The target is the high-potential iron-sulfur protein of Halochromatium salexigens.

Target sequence: QDLPHVDPATDPTAQALKYSEDAANADRAAAARPGKPPEEQFCHNCQFVLADSGEWRPCSLFPGKAVHETGWCASWTLKAG

Starting antibody Fv, numbered sequentially along each chain: VH: QVQLQESGPGLVKPSETLSLTCTVSGFSVSDSVWHWVRQAPGKGLEWLGVIFPNGGAIYNTPFTSRLTISVDTSKNQFSLKLSSVTAADTAVYYCARLDRVALEHWGQGTLVTVSS VL: EIVLTQSPDFQSVTPKEKVTITCRASQSIYRNLHWYQQKPDQSPKLLIKHGSELASGIPSRFSGSGSGTDFTLTINSLEAEDAATYYCQQNNQYPFTFGQGTKLEIK

All the structures and binding outcomes here are computed, and none has been measured.

The first variant changes heavy-chain Phe52 to Leu in CDR-H2, where the ring rests against the target's Leu17 and Leu61. The prediction classes it as strongly affinity-reducing, so the starting design remains the reference, the best design so far. The variant cannot be placed on the target with confidence. Leucine is probably too small to replace a broad ring against these hydrophobic side chains.

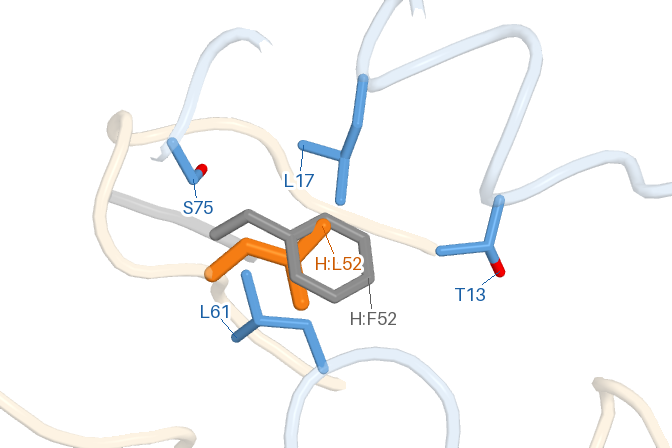
Heavy-chain Phe52 (gray) to Leu (orange), with target Thr13, Leu17, Leu61 and Ser75 in blue. The close-ups each come from a single predicted structure, whose polar contacts are dashed; some don't hold up in repeat predictions, and the text doesn't count them.

Next, heavy-chain Asp31 to Ile comes with heavy-chain Pro53 to Ile. Asp31, in CDR-H1, grazes target Gln47 and Thr77, while Pro53, in CDR-H2, sits against target Ser75. This variant is predicted to bind less strongly. Ile31 meets target Pro34, and Ile53 touches target Arg33 and Ser75, its backbone hydrogen bonding to the serine. Losing proline's rigidity may outweigh these contacts, though either substitution could be responsible.

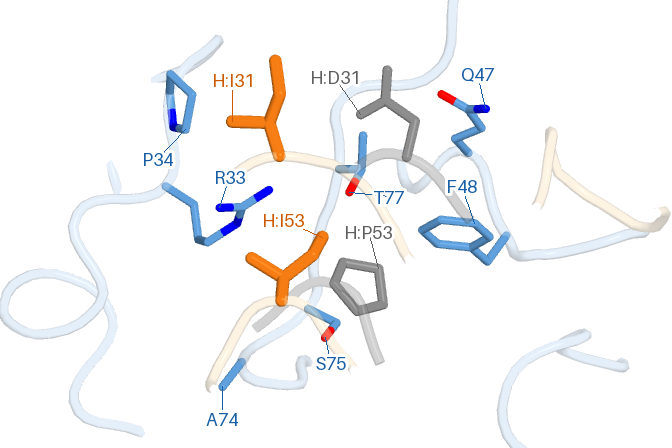
Heavy-chain Asp31 to Ile and Pro53 to Ile, near target Arg33, Pro34, Gln47, Ser75 and Thr77.

Light-chain Tyr30 to Arg replaces a CDR-L1 residue with no lasting target contact. The substitution makes predicted binding stronger, and this variant becomes the reference. Arg30 lies against target Leu3, and heavy-chain Asp31 settles onto target Thr77. The long, flexible arginine may reach surface that the ring cannot.

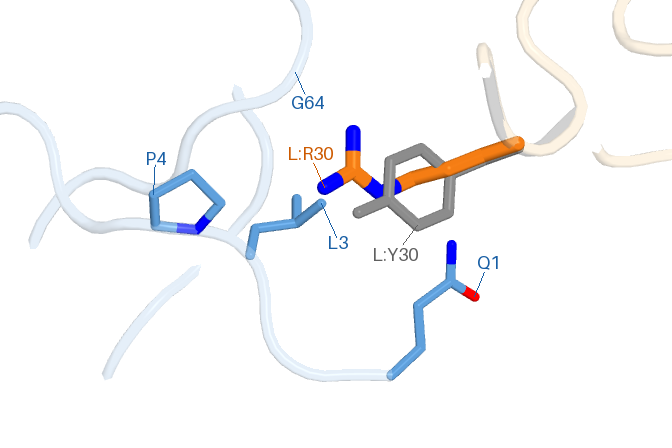
Light-chain Tyr30 to Arg, with the old binder overlaid on the new pose, near target Gln1, Leu3, Pro4 and Gly64.

Light-chain Asn91 to Ile alters a CDR-L3 residue that skims target Pro63 and Gly64. Should it be made, recognition is expected to stay about the same, so the reference stands. Ile91 presses on target Pro63, but heavy-chain hydrogen bonds shift and light-chain Arg30 leaves target Leu3. The gains and losses plausibly cancel.

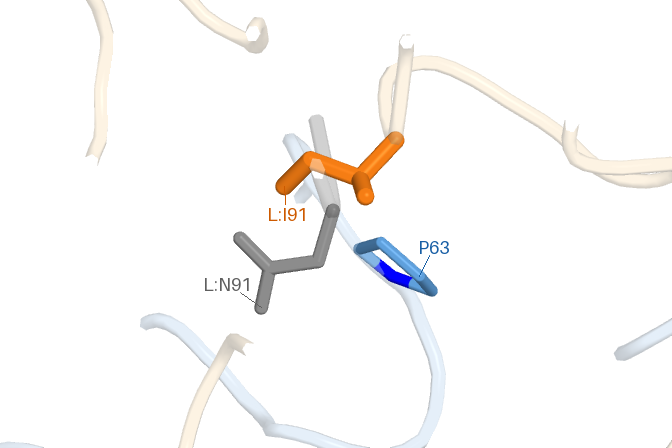
Light-chain Asn91 to Ile, beside target Pro63.

Heavy-chain Gly55 to Glu adds a charge at a CDR-H2 position with no regular target contact. Modelled binding resembles that of the reference. The glutamate finds no partner either and probably faces solvent, where a charge costs little.

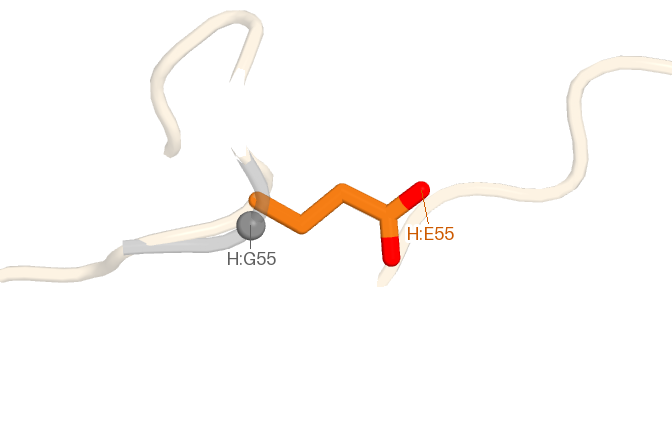
Heavy-chain Gly55 to Glu, with no target residue near enough to show.

In CDR-L3, light-chain Gln93 to Gly is paired with light-chain Phe96 to Tyr. Gln93 brushes target Pro63, and Phe96 sits firmly against it. Predicted binding after the pair: slightly improved, and both enter the reference. Gly93 and Tyr96 touch that proline only lightly, while heavy-chain Val33 and light-chain Tyr94 close onto target Leu61. Better burial of this leucine may help, but neither substitution can be credited alone.

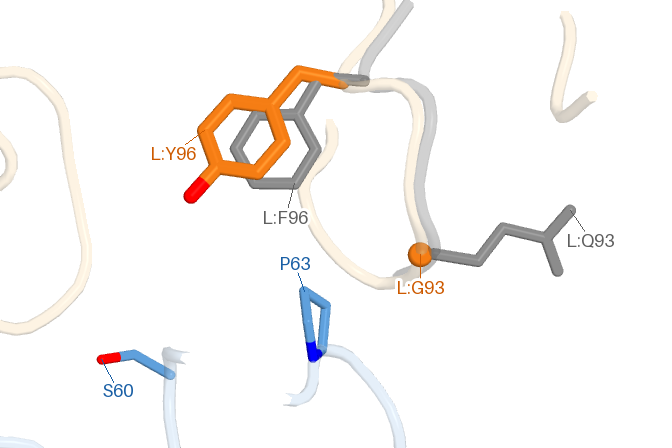
Light-chain Gln93 to Gly and Phe96 to Tyr, with target Ser60 and Pro63.

Another variant combines heavy-chain Pro53 to Glu with light-chain Asn92 to Trp. The proline now touches target Arg33 and Ser75, and Asn92, in CDR-L3, shares a backbone hydrogen bond with target Gly64. The computed classification is affinity-reducing. Yet Glu53 forms a salt bridge with target Arg33 and hydrogen bonds to target Ser75 and Thr77, while Trp92 keeps the backbone bond and reaches target Leu3. Stripping water from the glutamate, loosening its loop or fitting in the tryptophan may cost more than these contacts return.

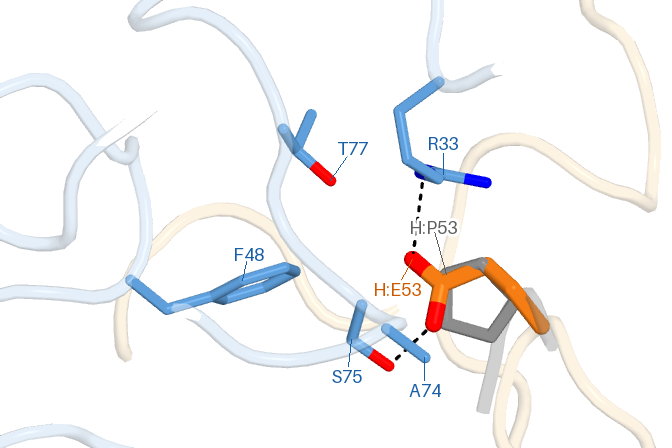
Heavy-chain Pro53 to Glu, among target Arg33, Phe48, Ala74, Ser75 and Thr77.

Heavy-chain Ser32 to Gly comes with the reversal of light-chain Gly93 to Gln. Ser32, in CDR-H1, has no stable target contact, and Gly93 just reaches target Pro63. The variant is expected to bind about as strongly as the reference. Neither new residue engages the target any further, which suggests that these side chains contribute little directly.

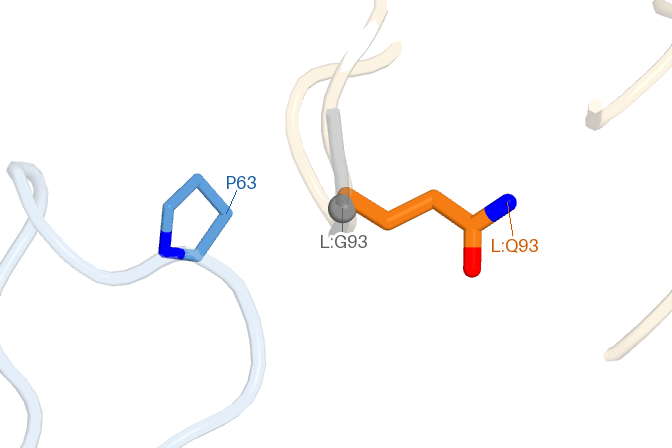
Light-chain Gly93 to Gln, near target Pro63.

Heavy-chain Pro53 to Leu, made alone, replaces the ring lying against target Arg33 and Ser75. It makes computed binding weaker. Leu53 keeps the arginine contact but loses the serine. With no second substitution involved, the likely inference is that proline's compact shape or constrained backbone suits this spot.

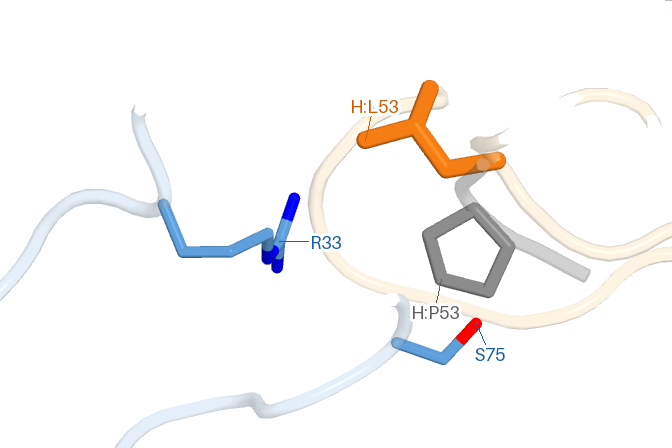
Heavy-chain Pro53 to Leu, with target Arg33 and Ser75.

Heavy-chain Gly56 to Ala is combined with light-chain Gly93 to Gln. Gly56, in CDR-H2, makes no consistent contact, and Gly93 grazes target Pro63. With both made, recognition is predicted to continue much as before, and neither is kept. The new methyl group meets target Ala16, but CDR-H3 loses contacts with target Leu50 and Ser60, possibly offsetting it.

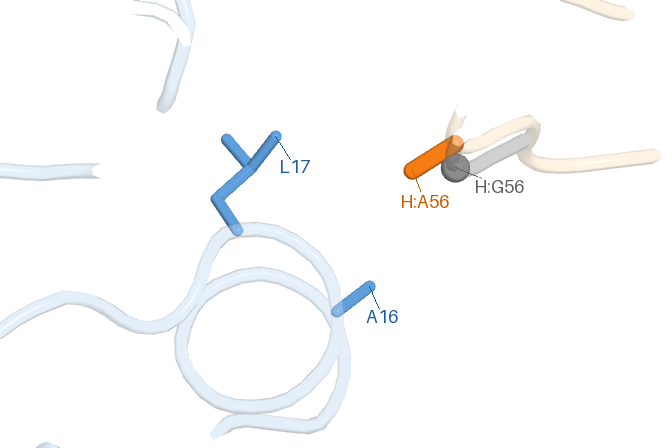
Heavy-chain Gly56 to Ala, beside target Ala16 and Leu17.

Heavy-chain Ile58 to Leu reshapes the CDR-H2 side chain resting on Thr13, in a target helix. Predicted binding is close to that of the reference. Leucine covers the same threonine, so the branching of this hydrophobic side chain seems unimportant.

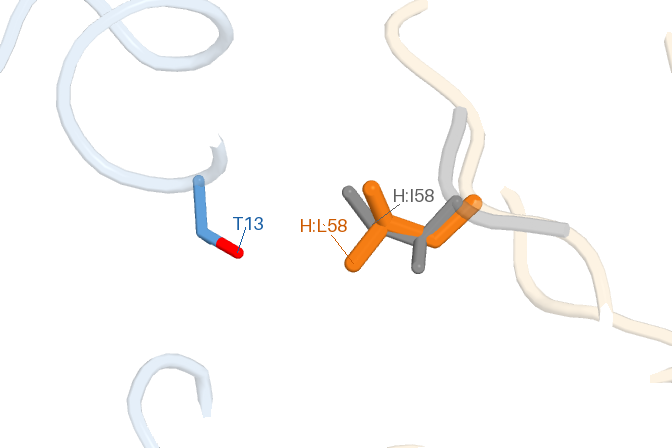
Heavy-chain Ile58 to Leu, next to target Thr13.

Heavy-chain Ser30 to Tyr enlarges a CDR-H1 residue whose backbone hydrogen bonds to target Arg33. Modelled binding afterward: essentially unchanged. Tyr30 keeps that bond, adds others to the backbone of target Ala31 and Ala32, and leans on target Arg33 and Pro34. The contacts do not explain why this brings no benefit.

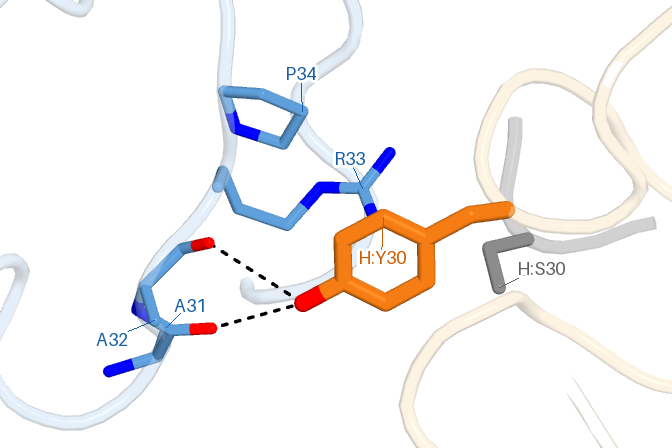
Heavy-chain Ser30 to Tyr, along target Ala31, Ala32, Arg33 and Pro34.

In CDR-H3, heavy-chain Val101 to Glu puts a charge where valine touches target Leu50. The prediction classes it as affinity-enhancing, and it joins the reference. Glu101 touches the same leucine and nothing else changes, so the contacts leave the gain unexplained. Its carbon stem may preserve the packing while the carboxylate interacts favorably with water or nearby charges.

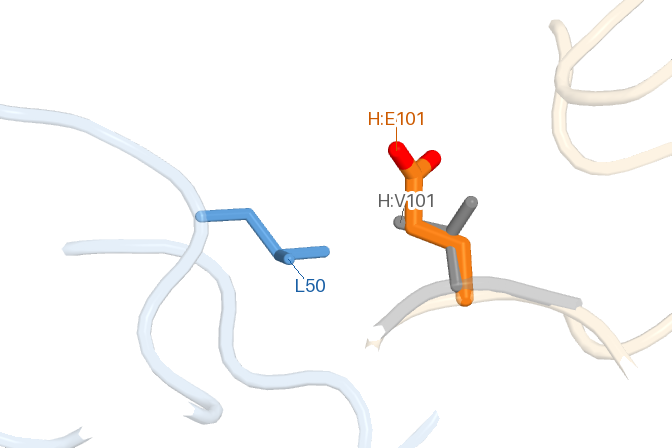
Heavy-chain Val101 to Glu, beside target Leu50.

Heavy-chain Asp31 to Tyr replaces a residue now in glancing contact with target Arg33, Pro34 and Thr77. This variant is predicted to bind about as well as the reference. The ring settles against the proline and threonine, but other heavy-chain contacts with target Gln47 and Phe48 disappear, perhaps an even trade.

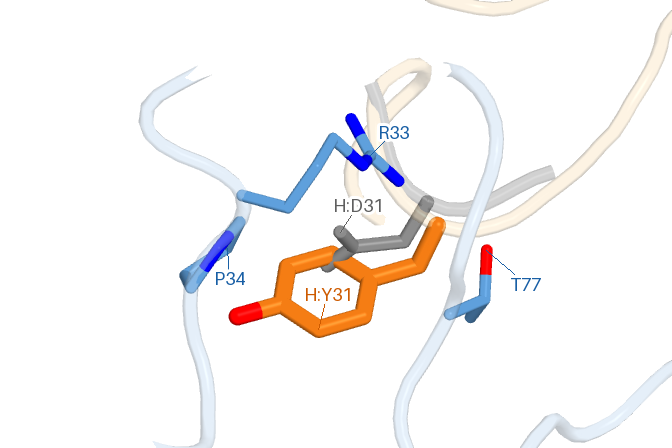
Heavy-chain Asp31 to Tyr, with target Arg33, Pro34 and Thr77.

Heavy-chain Gly56 to Ala returns by itself, with the glycine now just brushing target Ala16. It makes modelled binding slightly stronger and is carried forward. The methyl group sits against that alanine, probably filling a small gap, and heavy-chain Pro53 gains contact with target Phe48. The earlier, neutral variant also carried light-chain Gln93 and heavy-chain Val101, either of which might account for the difference.

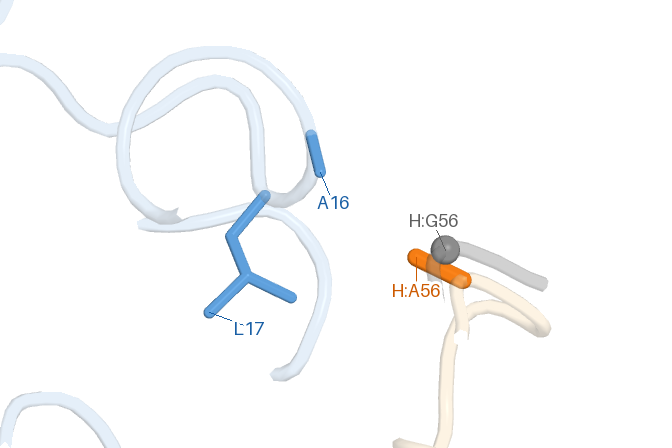
Heavy-chain Gly56 to Ala, with target Ala16 and Leu17.

Heavy-chain Pro53 to Leu is repeated on this reference, where the proline contacts target Phe48 and Ser75. Should it be made, predicted recognition will probably deteriorate, so proline stays. Leu53 touches the serine and bonds to it through its backbone, but lets go of the phenylalanine. Heavy-chain Asn54 also loses its hydrogen bonds to that serine, consistent with proline helping to position the loop.

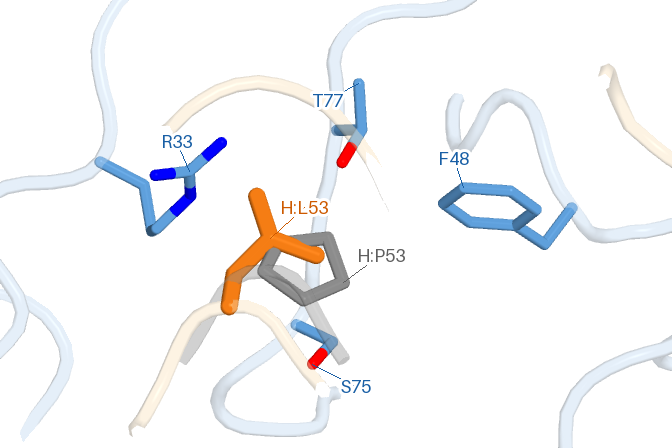
Heavy-chain Pro53 to Leu, among target Arg33, Phe48, Ser75 and Thr77.

Light-chain Arg30 to Ser shortens the side chain lying against target Leu3. Computed binding resembles that of the reference, which keeps its arginine. Ser30 has no persistent contact, so touching the leucine appears dispensable here. The earlier gain may owe as much to removing tyrosine as to adding arginine.

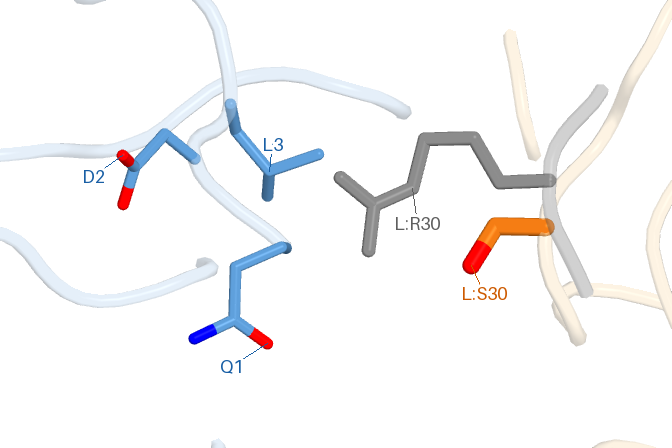
Light-chain Arg30 to Ser, near target Gln1, Asp2 and Leu3.

Light-chain Asn32 to Asp charges a CDR-L1 residue that skims target Gly64. Expected binding after this substitution: about the same, and it is not kept. Asp32 makes no steady contact, and the position is probably too peripheral for its charge to matter much.

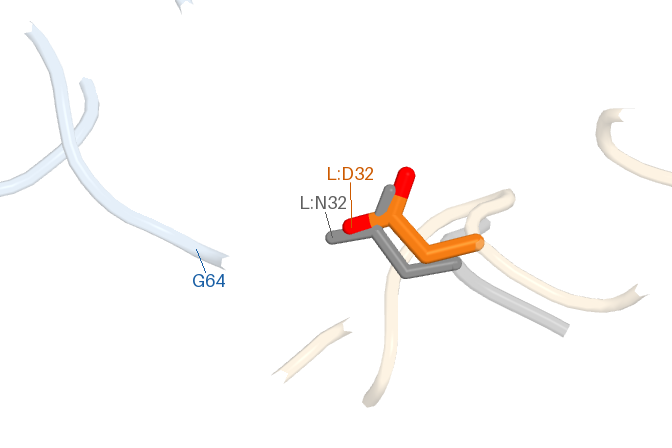
Light-chain Asn32 to Asp, near target Gly64.

The best design overall carries heavy-chain Gly56 to Ala and Val101 to Glu, along with light-chain Tyr30 to Arg, Gln93 to Gly and Phe96 to Tyr. It is predicted to bind far better than the starting antibody, with a confidently modelled interface.

Final design: VH: QVQLQESGPGLVKPSETLSLTCTVSGFSVSDSVWHWVRQAPGKGLEWLGVIFPNGAAIYNTPFTSRLTISVDTSKNQFSLKLSSVTAADTAVYYCARLDREALEHWGQGTLVTVSS VL: EIVLTQSPDFQSVTPKEKVTITCRASQSIRRNLHWYQQKPDQSPKLLIKHGSELASGIPSRFSGSGSGTDFTLTINSLEAEDAATYYCQQNNGYPYTFGQGTKLEIK

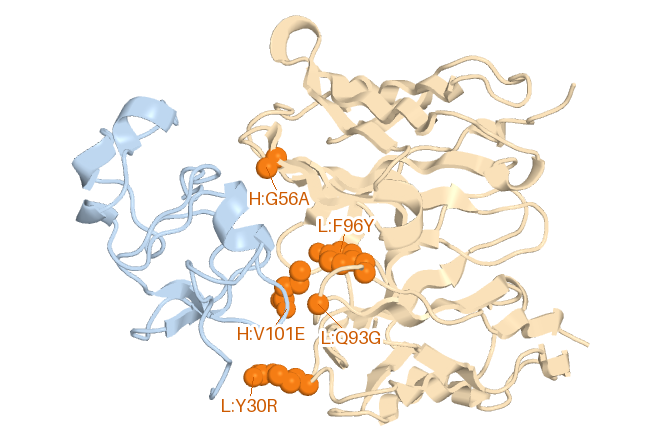
The whole final complex, with the target pale blue, the binder pale orange and the substituted side chains as orange spheres.

Against this target, the predictions favor an interface built around heavy-chain CDR-H2. That means an aromatic Phe52 on target Leu17 and Leu61, a rigid Pro53 against target Phe48 and Ser75, a small Ala56 on target Ala16, and either Ile or Leu at position 58 on target Thr13. Glutamate is preferred to valine at heavy-chain 101, beside target Leu50. Heavy-chain Asn54 and Arg100 and light-chain Tyr94 supply hydrogen bonds and packing, though no variant tests them.

In the light chain, the predictions favor arginine over tyrosine at position 30, with serine doing about as well as arginine, and mildly favor Gly93 with Tyr96. They argue against shrinking heavy-chain Phe52 to leucine or replacing heavy-chain Pro53 with a longer side chain. They also give no reward for contacts alone, since tyrosine at heavy-chain 30 or 31 touches more of the target without improving modelled binding.